Target, a MarR family DNA-binding transcriptional regulator from Streptosporangiales: MSLNPKIVGQAEDAHEAVLVRALATTGVTKQHWIALTLAATATDPAPTGEPAARLSQALRSADPAQVRQILDDLVTAGLLTTEHAVTPAGQELFARVRAETGQVVARAYAGIPADDLRTAARVLELVTSRLDREA

Starting antibody Fv: VH: QVQLVQSGAEVKKPGASVKVSCKASGYNSLFIFINWVRQAPGQGLEWMGEISMRAGVTYYDEKFQGRVTMTRDTSISTAYMELSRLRSDDTAVYYCARRILLSYDGLDYWGQGTTVTVSS VL: DIQMTQSPSFLSASVGDRVTITCRASQSVGNDLAWYQQKPEKAPKRLIYKASTLQSGVPSRFSGSGSGTEFTLTISSLQPEDFATYYCQQLYSKLHTFGQGTKLEIK

Predicted complex (target, then binder):
Amino acid sequence: MSLNPKIVGQAEDAHEAVLVRALATTGVTKQHWIALTLAATATDPAPTGEPAARLSQALRSADPAQVRQILDDLVTAGLLTTEHAVTPAGQELFARVRAETGQVVARAYAGIPADDLRTAARVLELVTSRLDREA
Amino acid sequence: QVQLVQSGAEVKKPGASVKVSCKASGYNSLFIFINWVRQAPGQGLEWMGEISMRAGVTYYDEKFQGRVTMTRDTSISTAYMELSRLRSDDTAVYYCARRILLSYDGLDYWGQGTTVTVSS
Amino acid sequence: DIQMTQSPSFLSASVGDRVTITCRASQSVGNDLAWYQQKPEKAPKRLIYKASTLQSGVPSRFSGSGSGTEFTLTISSLQPEDFATYYCQQLYSKLHTFGQGTKLEIK
């Protein structure tokens, strides 16, 4: 069986399902997760307006009201500050979800030869680059 | 099993304070808000406020602002509601109830209630 | 504050009746509305969330509808165990206010 679009899509869906399941107990949506991740992994404490622009880009959303609502939700829950920096509670939630999803993914990848994983990564990057040129 | 267990009934005099506890156990006892809702005899449900267990963020109804304090101890998964300067019209059953942290689905689990009687 | 007004405040009905209870918000709450049932001497129990989603374990004779400012709880065929007080609650604002309640009694 050769690599094909169906296999790639099923693998992506399986990874997303792991994240969705880990988030279900918290009420955090994928959009909230993206925002929390950006804040938790930020290396530069930027002024308030910059998190919204980065979030809009990451969500591929042109709706400023949606972006503001996502950030306001996280502030209301105490996961971000009013300046949209991650709080200790936000960092803990981020770390727990990352650890939980990482454990599931690690079990799924366990025992696969390192050479096979490197080859799969190279092939997927190459196919992605070629498809992007066709767009 | 998710469970909210409240402290026992209290009898207080006007002007005193009462502190009710609510221990959350089972699945997801930390990434939640604990809500406090009271019900005077023969009356409806009255939302008082909520506290996030992990972050300690509080929101109070204006009616209780200045008299209510909500706190928590994360090491024992317990929330507290303290109401000061008690009046006879504070006589009620006080419930705690769980809301999932970023869920707007309402209060999925409730404590058994704590009767507070304020009388001279 | 978002005020929640239920109607009727009191309802008398017979077993087998179709019952409708309404809840009106003073401003839009989207779909952030829950319905609760409370029996005497008991804590409330959530029946419906997000205006129309039935809580697991709740009988299918219960249904919810509406959005924005107008919401309806319907019991399609009233059973003896359904005589209780019903509350709506909005969760749109930071203050999660309840309606005043609707007491449903046996006729």
């Amino acid at each position: 069986m050769s690599l094909n679009p169906k296999i790639v899509g099923q693998a992506e869906d399986a990874h997303e399902a792991v994240l969705v399941r880990a988030l279900a107990t918290t009420g955090v949506t994928k959009q909230h997760w993206i925002a929390l991740t950006l804040a938790a992994t930020a290396t530069d404490p930027a002024p308030t307006g910059e998190p919204a622009a980065r979030l809009s880009q990451a969500l591929r959303s042109a709706d400023p009201a949606q972006v503001r609502q996502i950030l306001d939700d996280l502030v209301t829950a105490g996961l971000l500050t009013t300046e949209h920096a991650v709080t200790p509670a936000g960092q803990e939630l981020f770390a727990r979800v990352r650890a939980e999803t990482g454990q599931v993914v690690a079990r799924a990848y366990a025992g696969i030869p390192a050479d096979d994983l490197r080859t799969a990564a190279r092939v997927l990057e190459l196919v992605t680059s070629r498809l992007d040129r066709e767009a | 099993q998710v469970q909210l267990v409240q402290s026992g009934a209290e009898v207080k005099k006007p002007g005193a304070s009462v502190k009710v506890s609510c221990k959350a156990s089972g699945y997801n006892s930390l990434f939640i808000f604990i809500n406090w809702v009271r019900q005077a005899p023969g009356q409806g449900l009255e939302w008082m406020g909520e506290i996030s267990m992990r972050a300690g963020v509080t929101y109070y109804d204006e009616k209780f602002q200045g008299r209510v304090t909500m706190t928590r101890d994360t090491s024992i998964s317990t929330a507290y509601m303290e109401l000061s300067r008690l009046r006879s019209d504070d006589t009620a059953v006080y419930y705690c109830a769980r809301r999932i942290l970023l869920s707007y689905d309402g209060l999925d689990y409730w404590g058994q209630g704590t009767t507070v009687t304020v009388s001279s | 504050d978002i005020q929640m007004t239920q109607s009727p405040s009191f309802l008398s009905a017979s077993v087998g009746d179709r019952v409708t209870i309404t809840c009106r918000a003073s401003q839009s709450v989207g779909n952030d509305l829950a319905w609760y049932q409370q029996k005497p001497e008991k804590a409330p129990k959530r029946l419906i969330y997000k205006a129309s989603t039935l809580q697991s374990g709740v009988p299918s004779r219960f249904s919810g509808s509406g959005s924005g400012t107008e919401f309806t709880l319907t019991i399609s065929s009233l059973q003896p165990e359904d005589f209780a007080t019903y509350y709506c609650q909005q969760l749109y604002s930071k203050l999660h206010t309840f309606g005043q309640g609707t007491k449903l009694e046996i006729k």

The site comprises target helix residues T25, T26, H32, Q69, D73, L74, T76, A77, A89, E92, L93 and R96, plus loop residues G27, V28, G78 and L79. Antibody residues are marked heavy or light and numbered sequentially along each chain. All structures and binding outcomes here are computed predictions, not measurements. Each mutant is built on the running best, initially the starting design, and compared with it.

## Mutant 1

What does heavy S52F/Y59R do?

Prediction: The modelled interaction gets much weaker. In CDR-H2, heavy S52 only grazes target A77, while heavy Y59 rests on target T76 and hydrogen-bonds to its backbone. The mutant cannot be placed reliably, and the effects of added bulk and added charge cannot be separated.

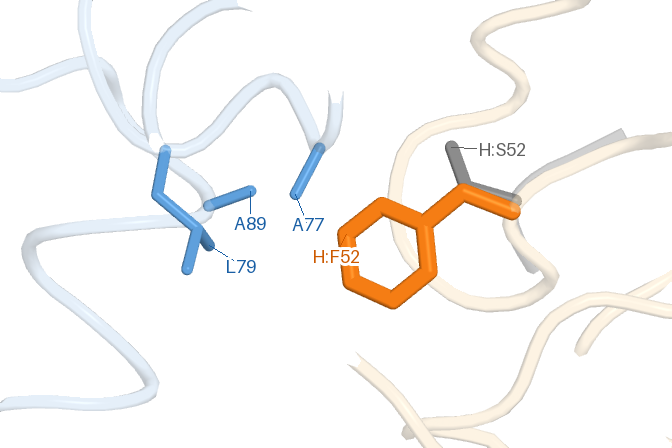
Heavy S52F near target A77, L79 and A89, with the old side chain gray, the new one orange and target residues blue. These views use one predicted model apiece and draw its polar contacts as dashes; the text follows the consensus of the predictions, so the two can differ.

## Mutant 2

How does heavy L102F fare?

Prediction: It greatly weakens the modelled interaction. Heavy L102, in CDR-H3, makes a backbone-to-backbone hydrogen bond with target T26 and nestles among G27, V28, H32, D73 and A77. A rigid ring may suit this space less well than leucine, though no dependable structure shows how.

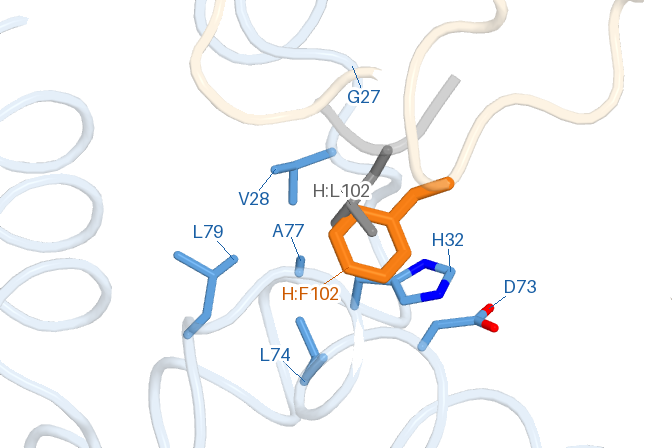
Heavy L102F among target G27, V28, H32, D73, L74, A77 and L79.

## Mutant 3

What follows from heavy L30Y?

Prediction: The modelled interaction weakens. Heavy L30, in CDR-H1, only brushes target R96. That slight contact does not explain the loss, and the mutant's placement is uncertain.

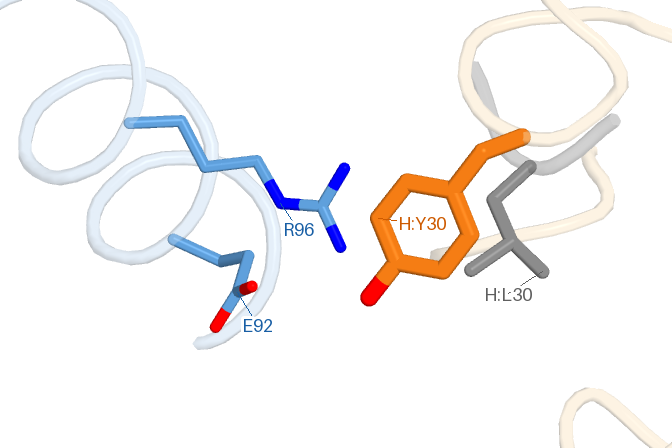
Heavy L30Y beside target E92 and R96.

## Mutant 4

What happens with heavy Y27G/L101V?

Prediction: The result is a far weaker modelled interaction. Heavy Y27 lies against target T25, and heavy L101 covers the nonpolar target residues A77 and L79. Both replacements are smaller and may give up packing, but no reliable complex emerges and neither can be blamed alone.

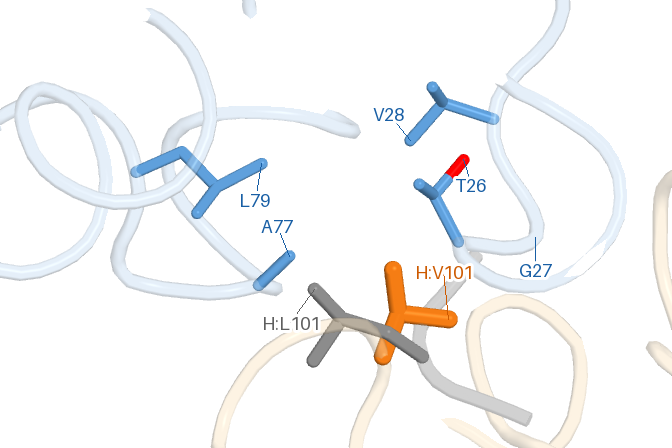
Heavy L101V with target T26, G27, V28, A77 and L79.

## Mutant 5

How does heavy F31H compare?

Prediction: The modelled interaction weakens sharply. Heavy F31, in CDR-H1, presses against target E92, L93 and R96, whereas the mutant has no trustworthy placement. Smaller, more polar histidine probably matches the leucine and the carbon stems of the charged residues poorly.

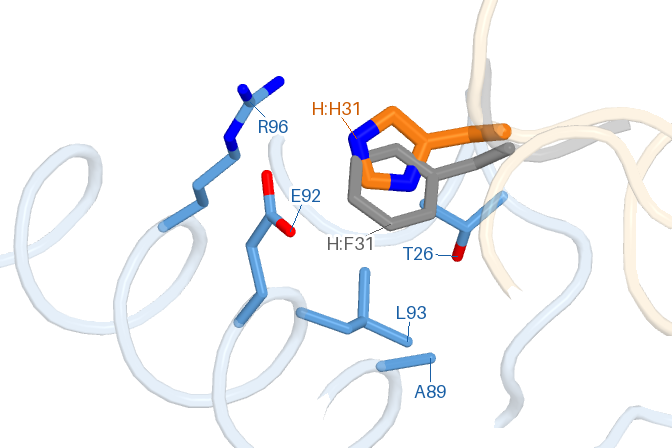
Heavy F31H, laid onto the earlier design's pose, near target T26, A89, E92, L93 and R96.

## Mutant 6

What is the effect of heavy Y59T?

Prediction: It makes the modelled interaction weaker. Heavy Y59 both touches and hydrogen-bonds to target T76. Threonine may be too short to reach, although the mutant's structure is too uncertain to confirm this.

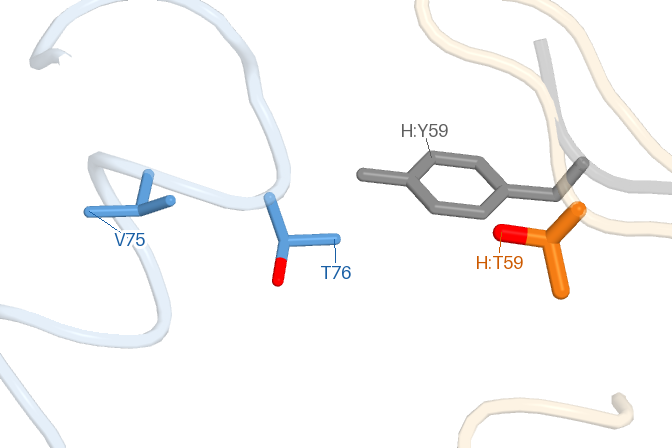
Heavy Y59T beside target V75 and T76.

## Mutant 7

Where does heavy F31W/L102Y rank?

Prediction: Its modelled interaction is much weaker. The mutations enlarge heavy F31, against target L93 and R96, and heavy L102, against target V28 and H32. Crowding at either patch is plausible, but the new contacts cannot be assigned reliably.

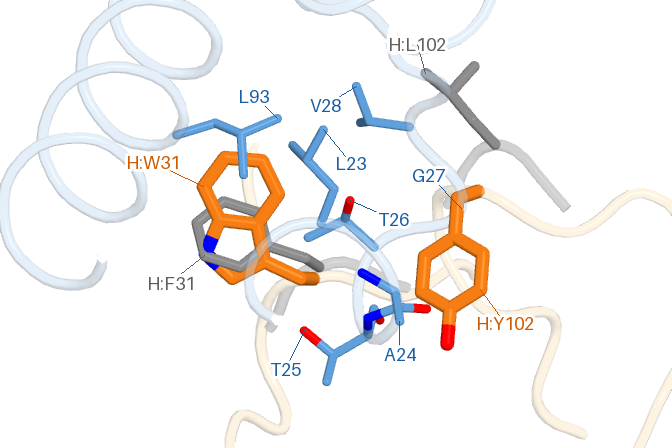
Heavy F31W/L102Y, laid onto the earlier design's pose, with target L23 through V28 and L93.

## Mutant 8

What does heavy F33W do?

Prediction: The modelled interaction gets stronger. Heavy F33, in CDR-H1, contacts target A77, and tryptophan reaches T76 as well. The broader ring probably covers these small side chains better, even though heavy L102 loses its contact with target A77. This mutant becomes the running best.

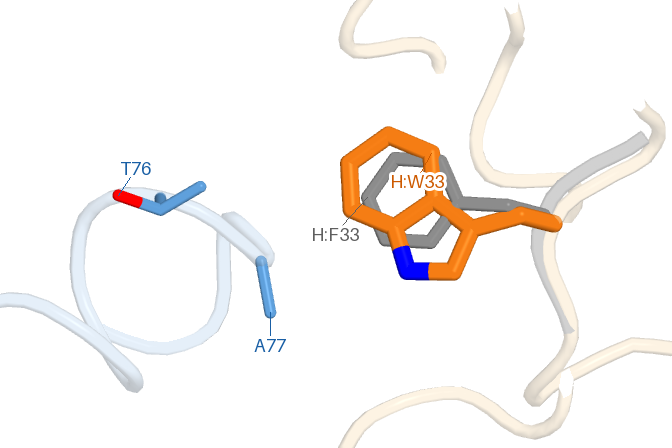
Heavy F33W beside target T76 and A77.

## Mutant 9

How does heavy Y104K/light L95V fare?

Prediction: The pair strengthens the modelled interaction. Heavy Y104, in CDR-H3, hydrogen-bonds to target D73, while the lysine shows no persistent contact in this comparison. Light position 95, in CDR-L3, has none before or after. The contacts do not explain the gain, though attraction between lysine and the acidic target D73 may contribute. Both mutations carry forward.

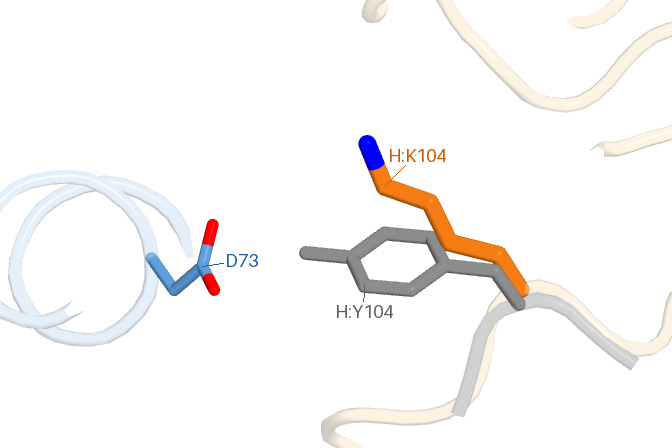
Heavy Y104K near target D73.

## Mutant 10

What follows from heavy R54V/A55I?

Prediction: The modelled interaction becomes far weaker. In CDR-H2, heavy R54 touches target A89 and E92 and forms a salt bridge with E92, but sits near the likewise positive R96. Valine keeps only target A89, while heavy I55 touches target G78 as alanine does.

Heavy W33 also loses target A77, and heavy Y59 loses its hydrogen bond to target T76. Two adjacent beta-branched residues may disturb the surrounding fit, but their separate effects are unknown.

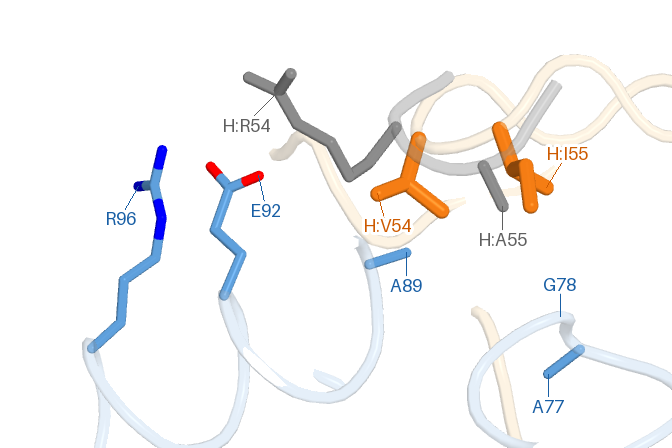
Heavy R54V/A55I with target A77, G78, A89, E92 and R96.

## Mutant 11

What happens with heavy Y27S/R54L?

Prediction: A stronger modelled interaction results. Heavy S27 gives up tyrosine's contact with target T25. Heavy L54 loses the salt bridge but keeps contact with target A89 and E92 and adds L93. Heavy L30 now meets target R96, while heavy F31 loses target E92 and heavy A55 loses target G78.

Nonpolar packing and relief of repulsion from target R96 may outweigh the salt bridge, though neither mutation is tested alone. Both join the running best.

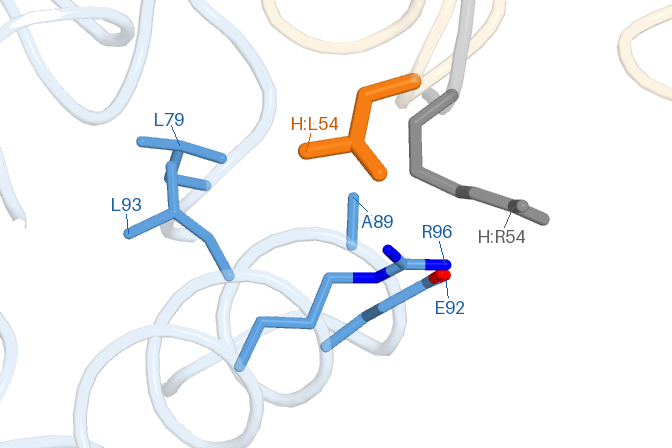
Heavy R54L among target L79, A89, E92, L93 and R96.

## Mutant 12

What is the effect of heavy L102A?

Prediction: The modelled interaction gets weaker. Alanine retains target G27 and V28 but loses H32, D73 and the backbone hydrogen bond with T26. Leucine's longer side chain probably both fills the space and steadies the loop for that bond.

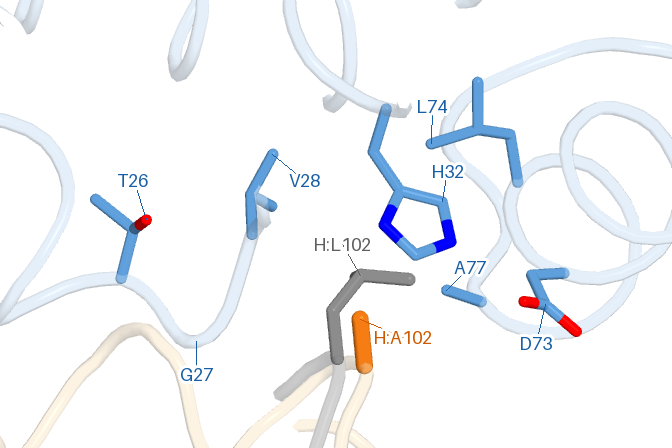
Heavy L102A with target T26, G27, V28, H32, D73, L74 and A77.

## Mutant 13

How does heavy Y59N/L102F compare?

Prediction: Together they weaken the modelled interaction. Heavy N59 loses tyrosine's hold on target T76. Heavy F102 gains target L74, A77 and L79 but loses G27 and the T26 hydrogen bond.

Elsewhere, heavy A55 gains target G78 and heavy I100 gains target G27, while heavy L101 loses target L79 and light K94 loses target T76. The ring may shift CDR-H3 unfavorably despite its extra contacts, but either mutation could be responsible.

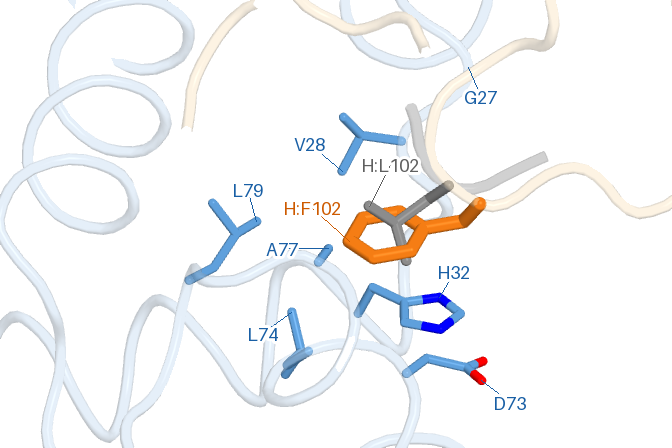
Heavy L102F with target G27, V28, H32, D73, L74, A77 and L79.

## Mutant 14

Where does heavy I32Y/W33Y rank?

Prediction: Its modelled interaction is weaker. Heavy position 32 makes no lasting contact either way, and heavy Y33 only skims target A77, where tryptophan sits firmly. Heavy N28 loses its packing and hydrogen bond with target T25, and heavy L30 loses target R96, suggesting that CDR-H1 shifts. New contacts from heavy A55 to target G78 and heavy L102 to target A77 apparently do not compensate.

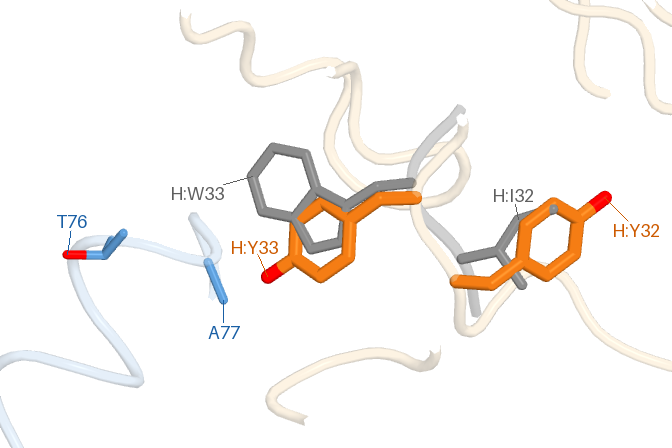
Heavy I32Y/W33Y with target T76 and A77.

## Mutant 15

What does light N31S do?

Prediction: The modelled interaction is essentially unchanged. Neither side chain at this CDR-L1 position engages the target consistently, which probably explains the tolerance. Heavy A55 picks up target G78, but the running best stays as it is.

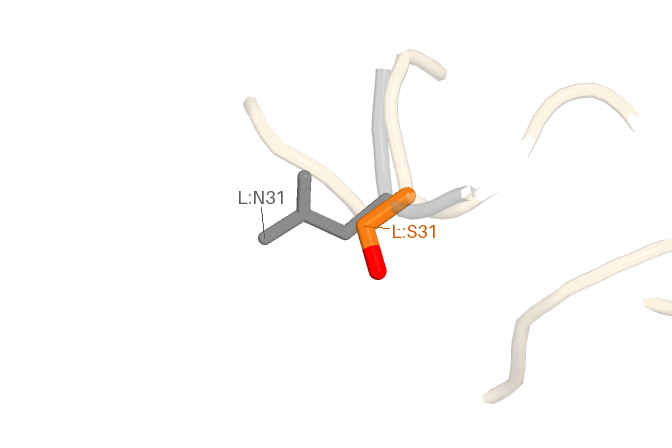
Light N31S, with no target residue close enough to draw.

## Mutant 16

How does heavy Y59F fare?

Prediction: The modelled interaction holds about level. Phenylalanine keeps the packing against target T76 without the hydrogen bond. Light K94 loses target T76, and heavy A55 gains target G78. Set beside heavy Y59T, this suggests that the ring matters more than the hydroxyl. The mutation is not carried forward.

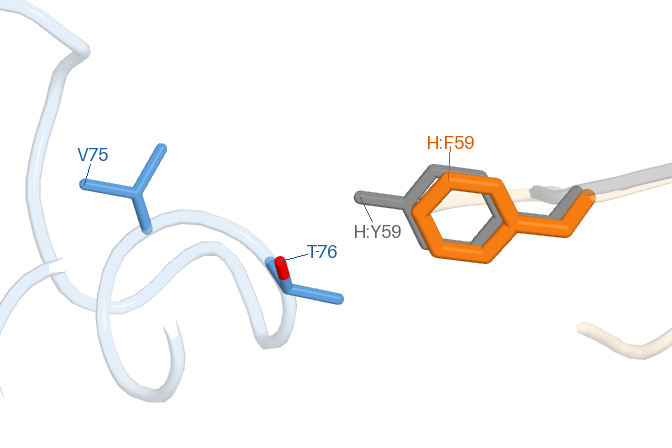
Heavy Y59F beside target V75 and T76.

## The overall best

Mutant 11 ranks highest, carrying heavy Y27S/F33W/R54L/Y104K and light L95V. Its modelled interaction is much stronger than the starting design's, and its interface is predicted with confidence.

Final sequence: VH: QVQLVQSGAEVKKPGASVKVSCKASGSNSLFIWINWVRQAPGQGLEWMGEISMLAGVTYYDEKFQGRVTMTRDTSISTAYMELSRLRSDDTAVYYCARRILLSKDGLDYWGQGTTVTVSS VL: DIQMTQSPSFLSASVGDRVTITCRASQSVGNDLAWYQQKPEKAPKRLIYKASTLQSGVPSRFSGSGSGTEFTLTISSLQPEDFATYYCQQLYSKVHTFGQGTKLEIK

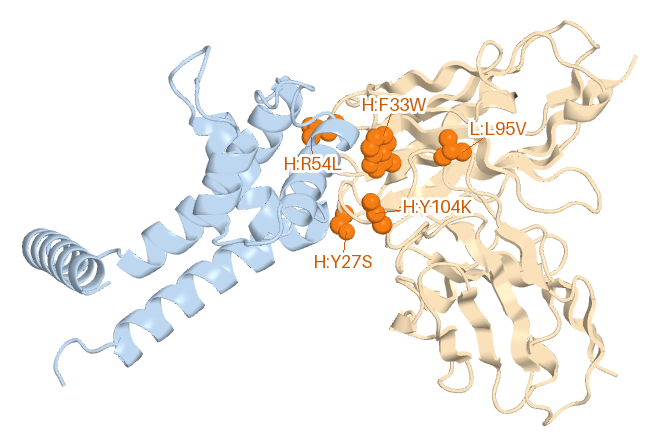
The whole final complex, with the target pale blue, the binder pale orange and side chains that differ from the start as orange spheres.

## What this target wants

The predictions favor closely fitted nonpolar side chains, mostly on the heavy chain. Leucine at heavy 102 outperforms both alanine and phenylalanine, lying against target V28 and H32 while its backbone bonds to T26. Beside it, heavy I100 covers target T26 and heavy L101 covers target A77 and L79.

Aromatic rings are favored at three places: phenylalanine at heavy 31 against target L93 and R96, tryptophan at heavy 33 against target A77, and tyrosine or phenylalanine at heavy 59 against target T76, which light K94 also touches.

In the final model, heavy N28 hydrogen-bonds to the backbone of target T25, heavy L54 meets target A89, E92 and L93, and heavy K104 does form a salt bridge with target D73. Support for heavy L54 and K104 comes only from paired mutations.

The predictions disfavor resizing heavy L102, histidine at heavy 31, tyrosine at heavy 30, short polar residues at heavy 59, and the heavy pairs S52F/Y59R, Y27G/L101V, R54V/A55I and I32Y/W33Y.